# Redesigning a nanobody against an archaeal ACT domain protein

The starting design is a nanobody with this sequence: QVQLVETGGGLVQAGGSLRLSCVASGGTFILLPAGWFRQAPGKERDFVAGIDISGTSTYYQDSVKGRFTISRDNAKNTVYLQMNSLKPEDTAVYYCKAIFYDVDTGTPSDPVWGRGTLVTVSS

Its target is an ACT domain protein from an uncultured archaeon: METSVSKSNKSFPWTRVLVAIIEDRPNIIGPCCVVLGEGKINIASMHVGRIAEGRPQLMVLGIDQMVSDEIMKKFSSVPGVLSAKMVEL

Folding the sequences together gives this model.
Amino acid sequence: METSVSKSNKSFPWTRVLVAIIEDRPNIIGPCCVVLGEGKINIASMHVGRIAEGRPQLMVLGIDQMVSDEIMKKFSSVPGVLSAKMVEL
Amino acid sequence: QVQLVETGGGLVQAGGSLRLSCVASGGTFILLPAGWFRQAPGKERDFVAGIDISGTSTYYQDSVKGRFTISRDNAKNTVYLQMNSLKPEDTAVYYCKAIFYDVDTGTPSDPVWGRGTLVTVSS
Repeated sequence: METSVSKSNKSFPWTRVLVAIIEDRPNIIGPCCVVLGEGKINIASMHVGRIAEGRPQLMVLGIDQMVSDEIMKKFSSVPGVLSAKMVEL
Repeated sequence: QVQLVETGGGLVQAGGSLRLSCVASGGTFILLPAGWFRQAPGKERDFVAGIDISGTSTYYQDSVKGRFTISRDNAKNTVYLQMNSLKPEDTAVYYCKAIFYDVDTGTPSDPVWGRGTLVTVSS
């Protein structure tokens, strides 16, 4: 039995989450945010933290708009971004 | 497999309060953004409230603003919904929905639903 959410998901701006694994060094987060800005993507929330010592960081962004394939490609190409995936809540 | 289990539902008189809990378990994971949804009889499942990973950004459906509070305790992998000033219109099955980062596979999950907990508000 499948269940779906009623009402437009556009009424709730954080329904999209961009999850990225990034190197633990400076000059990665800023360029990532610039790429999203170029795509007119508003970031509603941001969390960045280490999973474990000596390991890449986990970056979790609550975002308001769909990210186009073009913008996802640019985001994933930022030096230091190891992987990125959009998940809709 | 990570699972979500809701508790705290029940029968309450109008004007009363309930606190729902949604506990995530089953593996090594980081609990990401989460939300509460509800489904009244004969209706589709509607968004109620959402919360980001840190607990500092929250969002509410207009009809529950000021009455319901979503919160989380990441040490317990638990998301809460405090429901005050309950009305008969709040009668529904309440569902938790969340995204996880699976530490073993290094990937975020697709969203996962809980099984639901029934809230009945009588006049």

The nanobody sits against the target's strands and neighboring loops. In CDR3, Ile99, Tyr101, Pro108 and Pro111 cover a largely hydrophobic surface, while Lys97 hydrogen-bonds to the backbone of target Leu89. Pro33 in CDR1, Ile53 and Tyr59 in CDR2, and framework Phe47 add further packing.

Every structure and effect described here is computed rather than measured. Numbering is sequential along each chain, and residues belong to the nanobody unless marked as the target's. The parent is the best design so far.

## p.Asp52Asn/p.Pro108Asn

Problem: Asp52 in CDR2 grazes target Ser45, and Pro108 rests on target Val19, Lys85 and Val87. Is this variant predicted to retain less affinity than the parent?

Solution: Yes, it retains less. Asn52 makes no lasting contact, and Asn108 loses target Val87. Proline's rigid ring may suit this surface better, but the replacements are not tested separately.

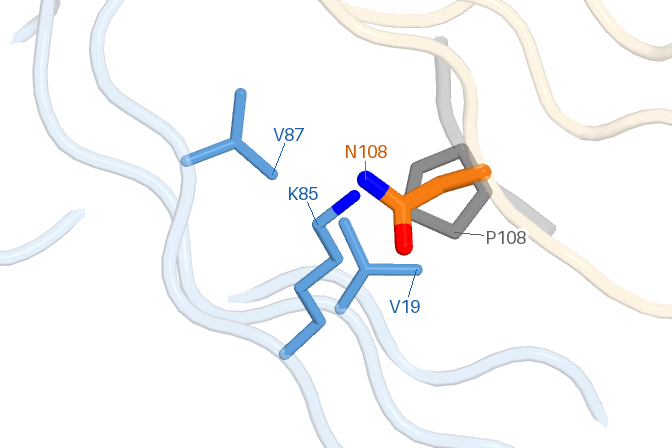
p.Pro108Asn, with the old side chain gray, the new one orange, and target Val19, Lys85 and Val87 blue. In every panel, a dashed line is a polar contact in that particular model; a bond that most other predictions lack is treated as absent in the text.

## p.Ile99His

Problem: Ile99 lies against target Val17, Val87 and Leu89. Label histidine here as a predicted gain, loss or neutral change for binding.

Solution: Loss. His99 hydrogen-bonds to the backbone of target Glu88 but leaves target Val17, and Pro111 loses target Val87. A polar ring probably fits this hydrophobic patch poorly.

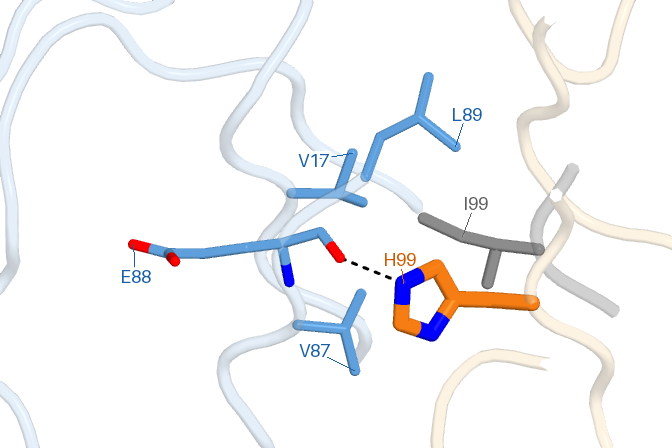
p.Ile99His with target Val17, Val87, Glu88 and Leu89.

## p.Ser57Gln

Problem: Ser57 in CDR2 only brushes target Ser45. Does glutamine reduce the modelled affinity?

Solution: No, it seems steady, and the parent stays. Gln57 finds no stable partner, suggesting that this position contributes little.

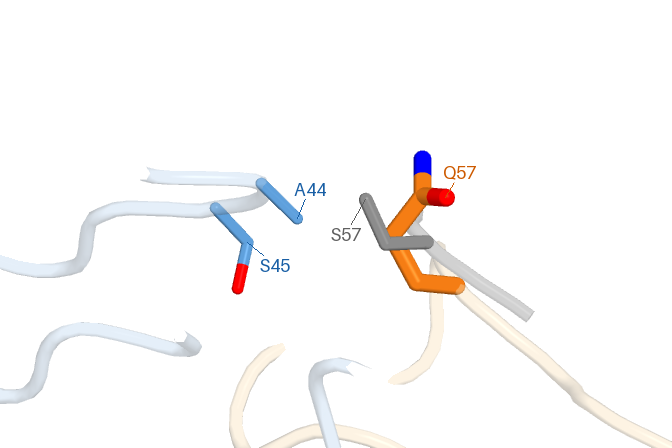
p.Ser57Gln with target Ala44 and Ser45.

## p.Ile51Arg/p.Asp52Glu

Problem: In CDR2, Ile51 just reaches target Trp14, and Asp52 grazes target Ser45. Would you estimate that this pair strengthens, weakens or preserves binding?

Solution: Weakens, by this prediction. Glu52 meets target Trp14, but Arg51 holds nothing on the target and Ile99 loses target Val17. That lost packing may be the cost.

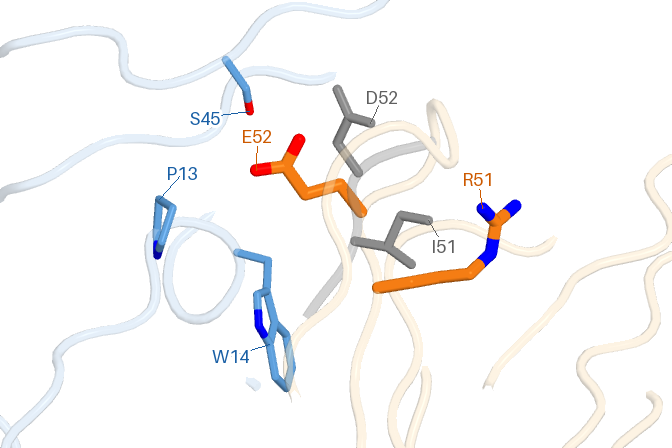
p.Ile51Arg/p.Asp52Glu with target Pro13, Trp14 and Ser45.

## p.Asp52Lys

Problem: This replacement reverses the charge beside target Ser45. Give a verdict: tighter, looser or the same predicted binding?

Solution: Looser. Lys52 hydrogen-bonds to target Ser45, but Pro33 and Ile99 lose target Val17, and Pro108 loses target Val87. The new bond apparently cannot repay the hydrophobic packing given up.

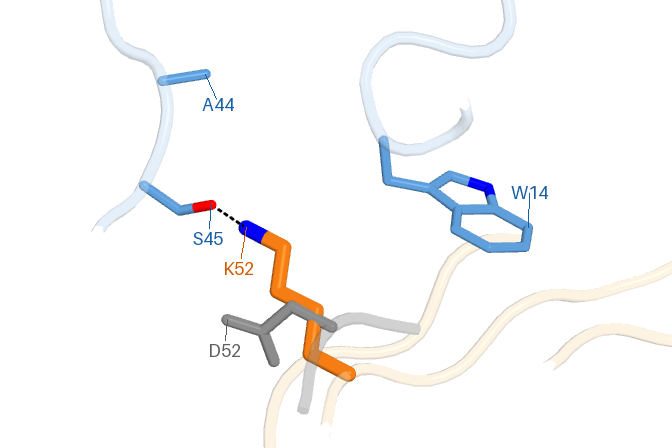
p.Asp52Lys with target Trp14, Ala44 and Ser45.

## p.Pro108Glu/p.Asp110Thr

Problem: Pro108 covers target Val19, Lys85 and Val87, and nearby Asp110 skims the latter two. Is this variant predicted to improve on the parent?

Solution: No, it is a step backward. Glu108 loses target Val87 and forms no salt bridge with target Lys85, while Thr110 has no lasting contact. Packing seems to be surrendered with little return.

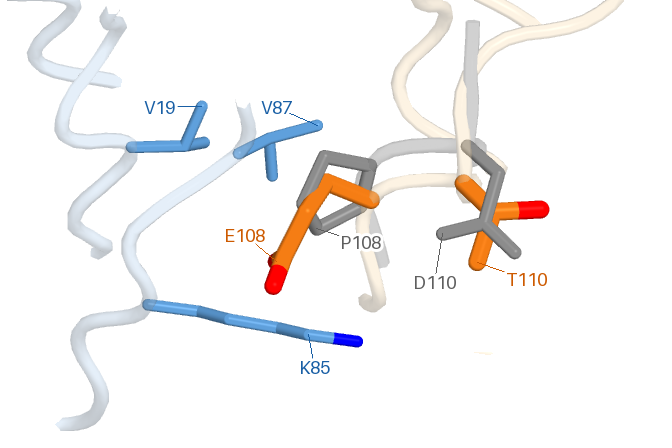
p.Pro108Glu/p.Asp110Thr with target Val19, Lys85 and Val87.

## p.Pro111Phe

Problem: Pro111 sits on target Val87. Is the phenylalanine variant expected to retain less affinity than the parent?

Solution: Yes, it retains less. Phe111 spreads over target Val17, Val87, Glu88 and Leu89, but Ile99 loses target Leu89 and Pro108 loses target Val87. The larger ring probably crowds its neighbors.

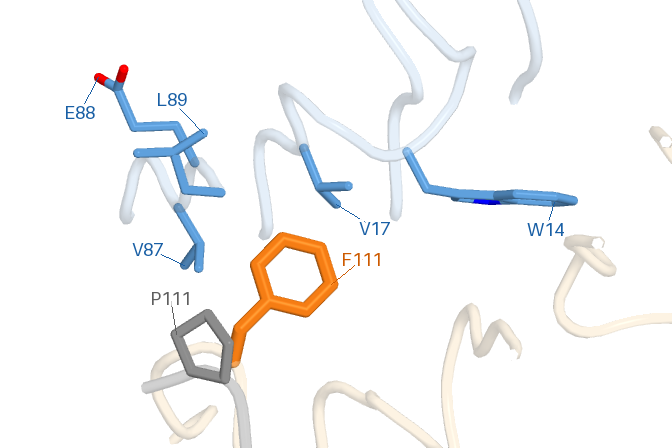
p.Pro111Phe with target Trp14, Val17, Val87, Glu88 and Leu89.

## p.Tyr101Asp

Problem: Tyr101 lies across target Ile21, Ile51 and Leu58. Is aspartate a gain, a loss or neutral for computed binding?

Solution: A loss. Of those partners, Asp101 keeps only target Leu58. A short, charged side chain is likely a poor cover for this nonpolar patch.

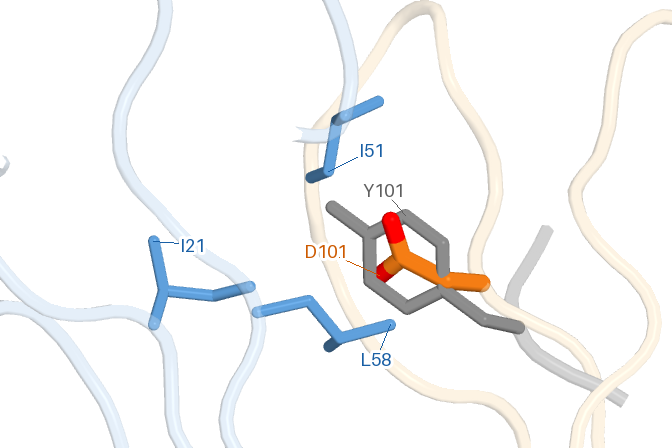
p.Tyr101Asp with target Ile21, Ile51 and Leu58.

## p.Ile53Val/p.Tyr101Phe

Problem: Ile53 touches target His47, and Tyr101 covers target Ile21, Ile51 and Leu58. Does trimming both reduce predicted affinity?

Solution: No, it seems to increase, and this design becomes the parent. Val53 keeps target His47 and adds target Val60, while Phe101 holds tyrosine's contacts without the polar hydroxyl. A snugger fit, a more hydrophobic ring, or both may help.

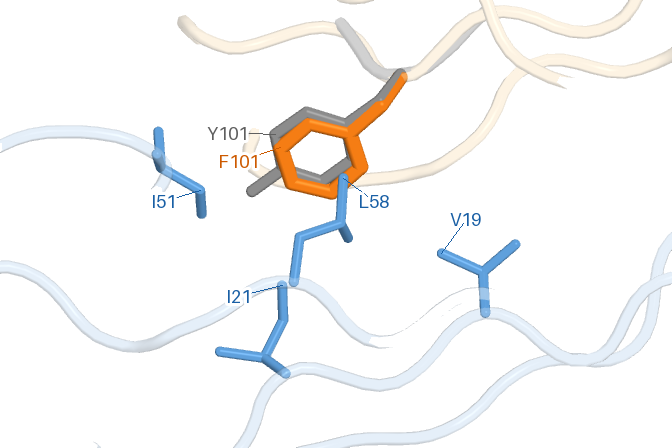
p.Tyr101Phe with target Val19, Ile21, Ile51 and Leu58.

## p.Gly106Glu

Problem: Gly106 in CDR3 scarcely reaches target Ile21. What is your best estimate: does glutamate strengthen, weaken or preserve binding?

Solution: Strengthens, as modelled, and the replacement is carried forward. Glu106 leans on target Ile21 and forms a salt bridge with target Arg55, which also gains a hydrogen bond to the backbone of the nanobody's Val103. Together these plausibly anchor the loop.

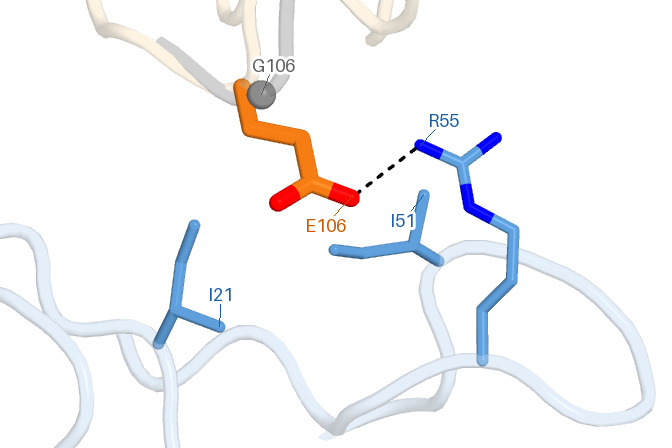
p.Gly106Glu with target Ile21, Ile51 and Arg55.

## p.Asp52Glu

Problem: In this parent, Asp52 rests against target Ser45. What is your verdict on a longer acid: tighter, looser or the same predicted binding?

Solution: About the same, so the parent stays. Glu52 shifts to target Trp14, and Phe37 and Phe47 reach target Ser11, but Lys97 releases target Leu89 and Pro33 loses target Val17. Gains and losses appear to cancel.

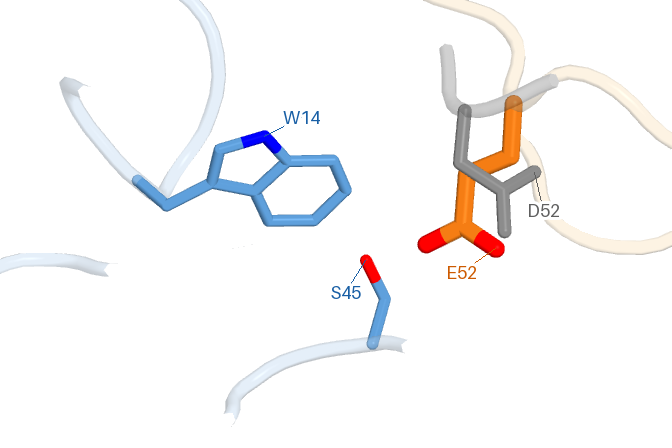
p.Asp52Glu with target Trp14 and Ser45.

## p.Phe101Leu/p.Pro108Ala

Problem: Phe101 now covers target Val19, Ile21, Ile51 and Leu58, while Pro108 meets target Val19, Lys85 and Val87. Is shrinking both a predicted improvement?

Solution: No, it is roughly equal and is not kept. Leu101 loses target Val19, and Ala108 loses target Val87. Target Lys85, however, gains a hydrogen bond to the nanobody's Ala108 backbone and a salt bridge with its Asp110, which may compensate.

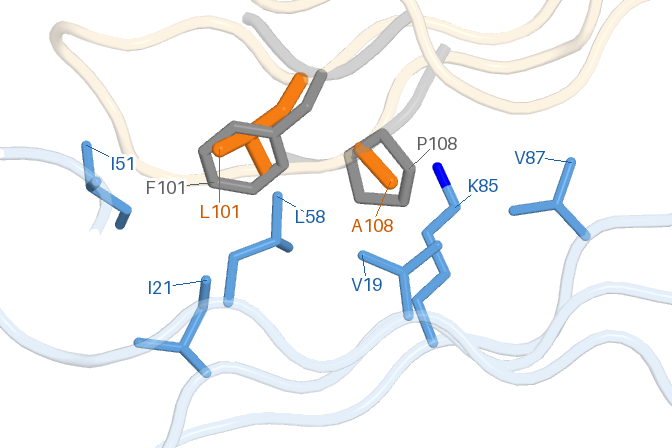
p.Phe101Leu/p.Pro108Ala with target Val19, Ile21, Ile51, Leu58, Lys85 and Val87.

## p.Phe100Tyr/p.Pro108Ala

Problem: Phe100 in CDR3 has no stable target contact, and Pro108 lies on target Val19, Lys85 and Val87. Does this variant retain less computed affinity than the parent?

Solution: Yes, it retains less. Tyr100 stays off the target, while Ala108 and Asp110 behave as in the previous design. These contacts do not explain the different outcome.

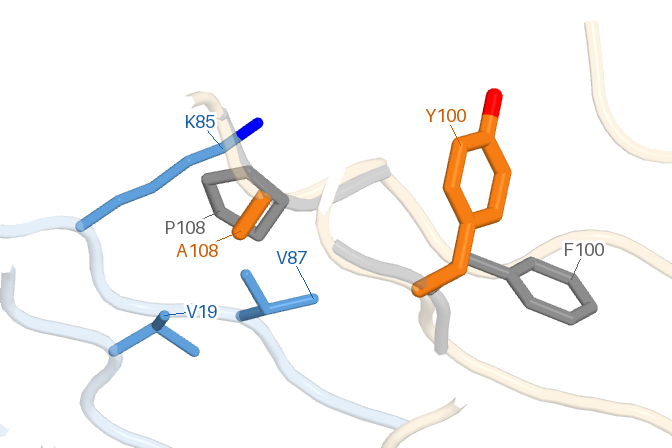
p.Phe100Tyr/p.Pro108Ala with target Val19, Lys85 and Val87.

## p.Ile99Gln/p.Ser109Glu

Problem: Ile99 nestles among target Val17, Val87 and Leu89, and Ser109 in CDR3 brushes target Val87. Label this pair's predicted effect on binding: gain, loss or neutral.

Solution: A large loss. Gln99 keeps only target Val87, and Glu109 hardly engages. Polarity at position 99 is a likely cause, as with histidine, though Glu109 may contribute.

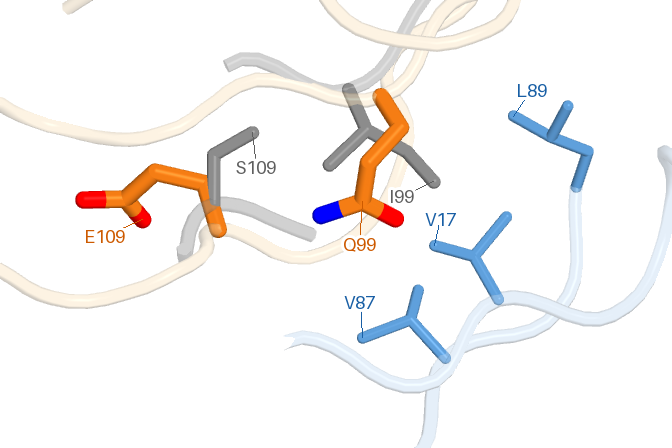
p.Ile99Gln/p.Ser109Glu with target Val17, Val87 and Leu89.

## p.Ser54Ala/p.Glu106Phe

Problem: Ser54 in CDR2 has no lasting contact, while Glu106 touches target Ile21 and pairs with target Arg55. Do these replacements reduce expected affinity?

Solution: Yes, it seems to decrease. Ala54 grazes target His47, and Phe106 lies against target Ile21, Ile51, Arg55 and Pro56. The salt bridge to that arginine and Val103's hydrogen bond vanish, and broader packing probably cannot replace them.

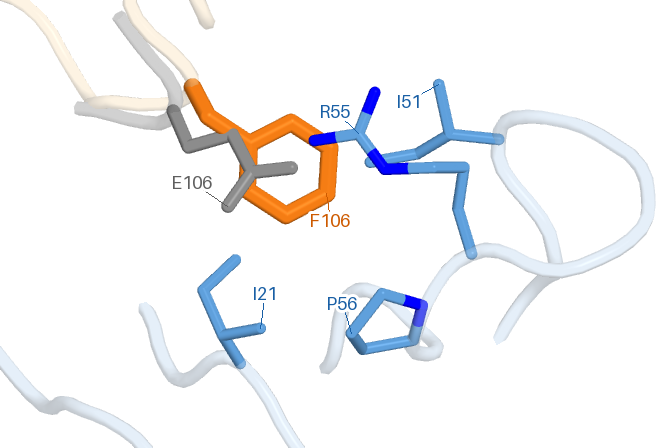
p.Glu106Phe with target Ile21, Ile51, Arg55 and Pro56.

## p.Val103Trp

Problem: The backbone of Val103 in CDR3 hydrogen-bonds to target Arg55. Do you estimate that tryptophan strengthens, weakens or preserves binding?

Solution: Weakens it greatly, by this prediction. Trp103 meets target Ile51, but the hydrogen bond disappears, Val53 loses target Val60, and Ile99 loses target Val17. The bulky ring may shift how the nanobody sits.

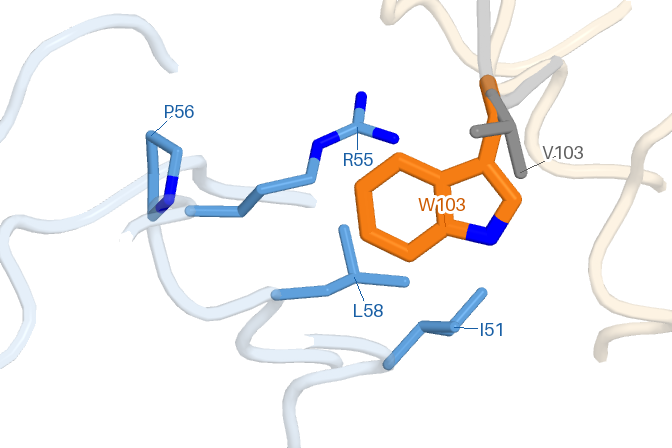
p.Val103Trp with target Ile51, Arg55, Pro56 and Leu58.

## p.Asp52Val/p.Phe101Met

Problem: Asp52 contacts target Ser45, and Phe101 spans target Val19, Ile21, Ile51 and Leu58. Give your verdict on modelled binding: tighter, looser or the same?

Solution: Much looser. Val52 makes only glancing contact, Met101 loses target Val19 and Ile51, and Ile99 loses target Val17. Thinner packing is a plausible reason, though neither replacement can be singled out.

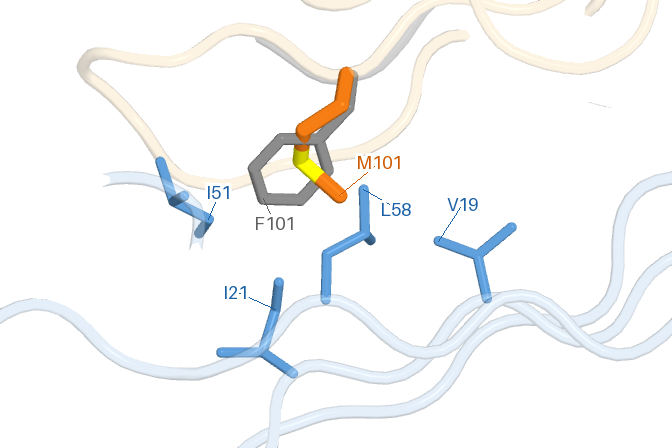
p.Phe101Met with target Val19, Ile21, Ile51 and Leu58.

## p.Ser54Ile

Problem: Ser54 has no firm hold on the target. Is isoleucine here predicted to improve on the parent?

Solution: No, it is a step backward. Ile54 gains packing against target His47, so the contacts leave the decline unexplained.

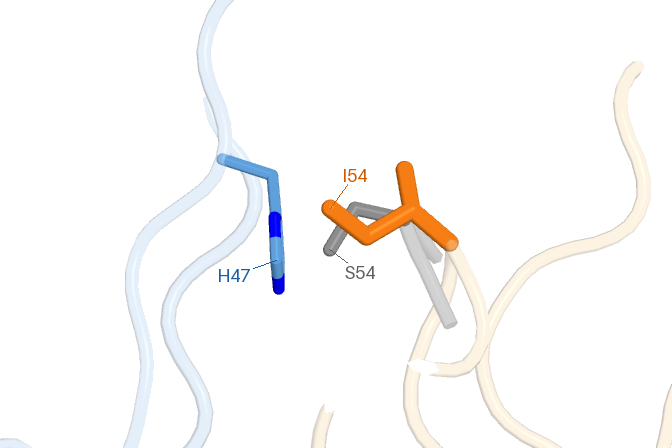
p.Ser54Ile with target His47.

## The resulting design

The best design, p.Ile53Val/p.Tyr101Phe/p.Gly106Glu, is predicted to be far better than the start, with moderate confidence in its modelled interface. Its sequence is: QVQLVETGGGLVQAGGSLRLSCVASGGTFILLPAGWFRQAPGKERDFVAGIDVSGTSTYYQDSVKGRFTISRDNAKNTVYLQMNSLKPEDTAVYYCKAIFFDVDTETPSDPVWGRGTLVTVSS

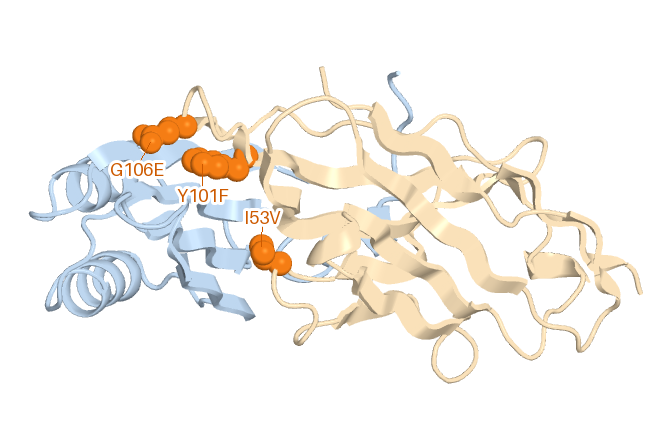
The final complex, with the target pale blue, the nanobody pale orange, and side chains that differ from the start as orange spheres.

## What this target wants

The predictions favor a hydrophobic CDR3 face: Ile99 on target Val17, Val87 and Leu89, and Phe101 on target Val19, Ile21, Ile51 and Leu58, with compact prolines at 108 and 111 alongside. Polar links complete it. An acidic Glu106 and the Val103 backbone hold target Arg55, while Lys97 holds the backbone of target Leu89.

Outside CDR3, the favored design places small nonpolar Pro33 and Val53 around target Val60, and aromatic Phe47 and Tyr59 by target Phe12. Position 52 accepts either acid.

The predictions argue against polar residues at 99, aspartate at 101, lysine at 52, isoleucine at 54, and large aromatics at 103 or 111. They also discourage winning new contacts at the expense of the central packing or the bonds to target Arg55.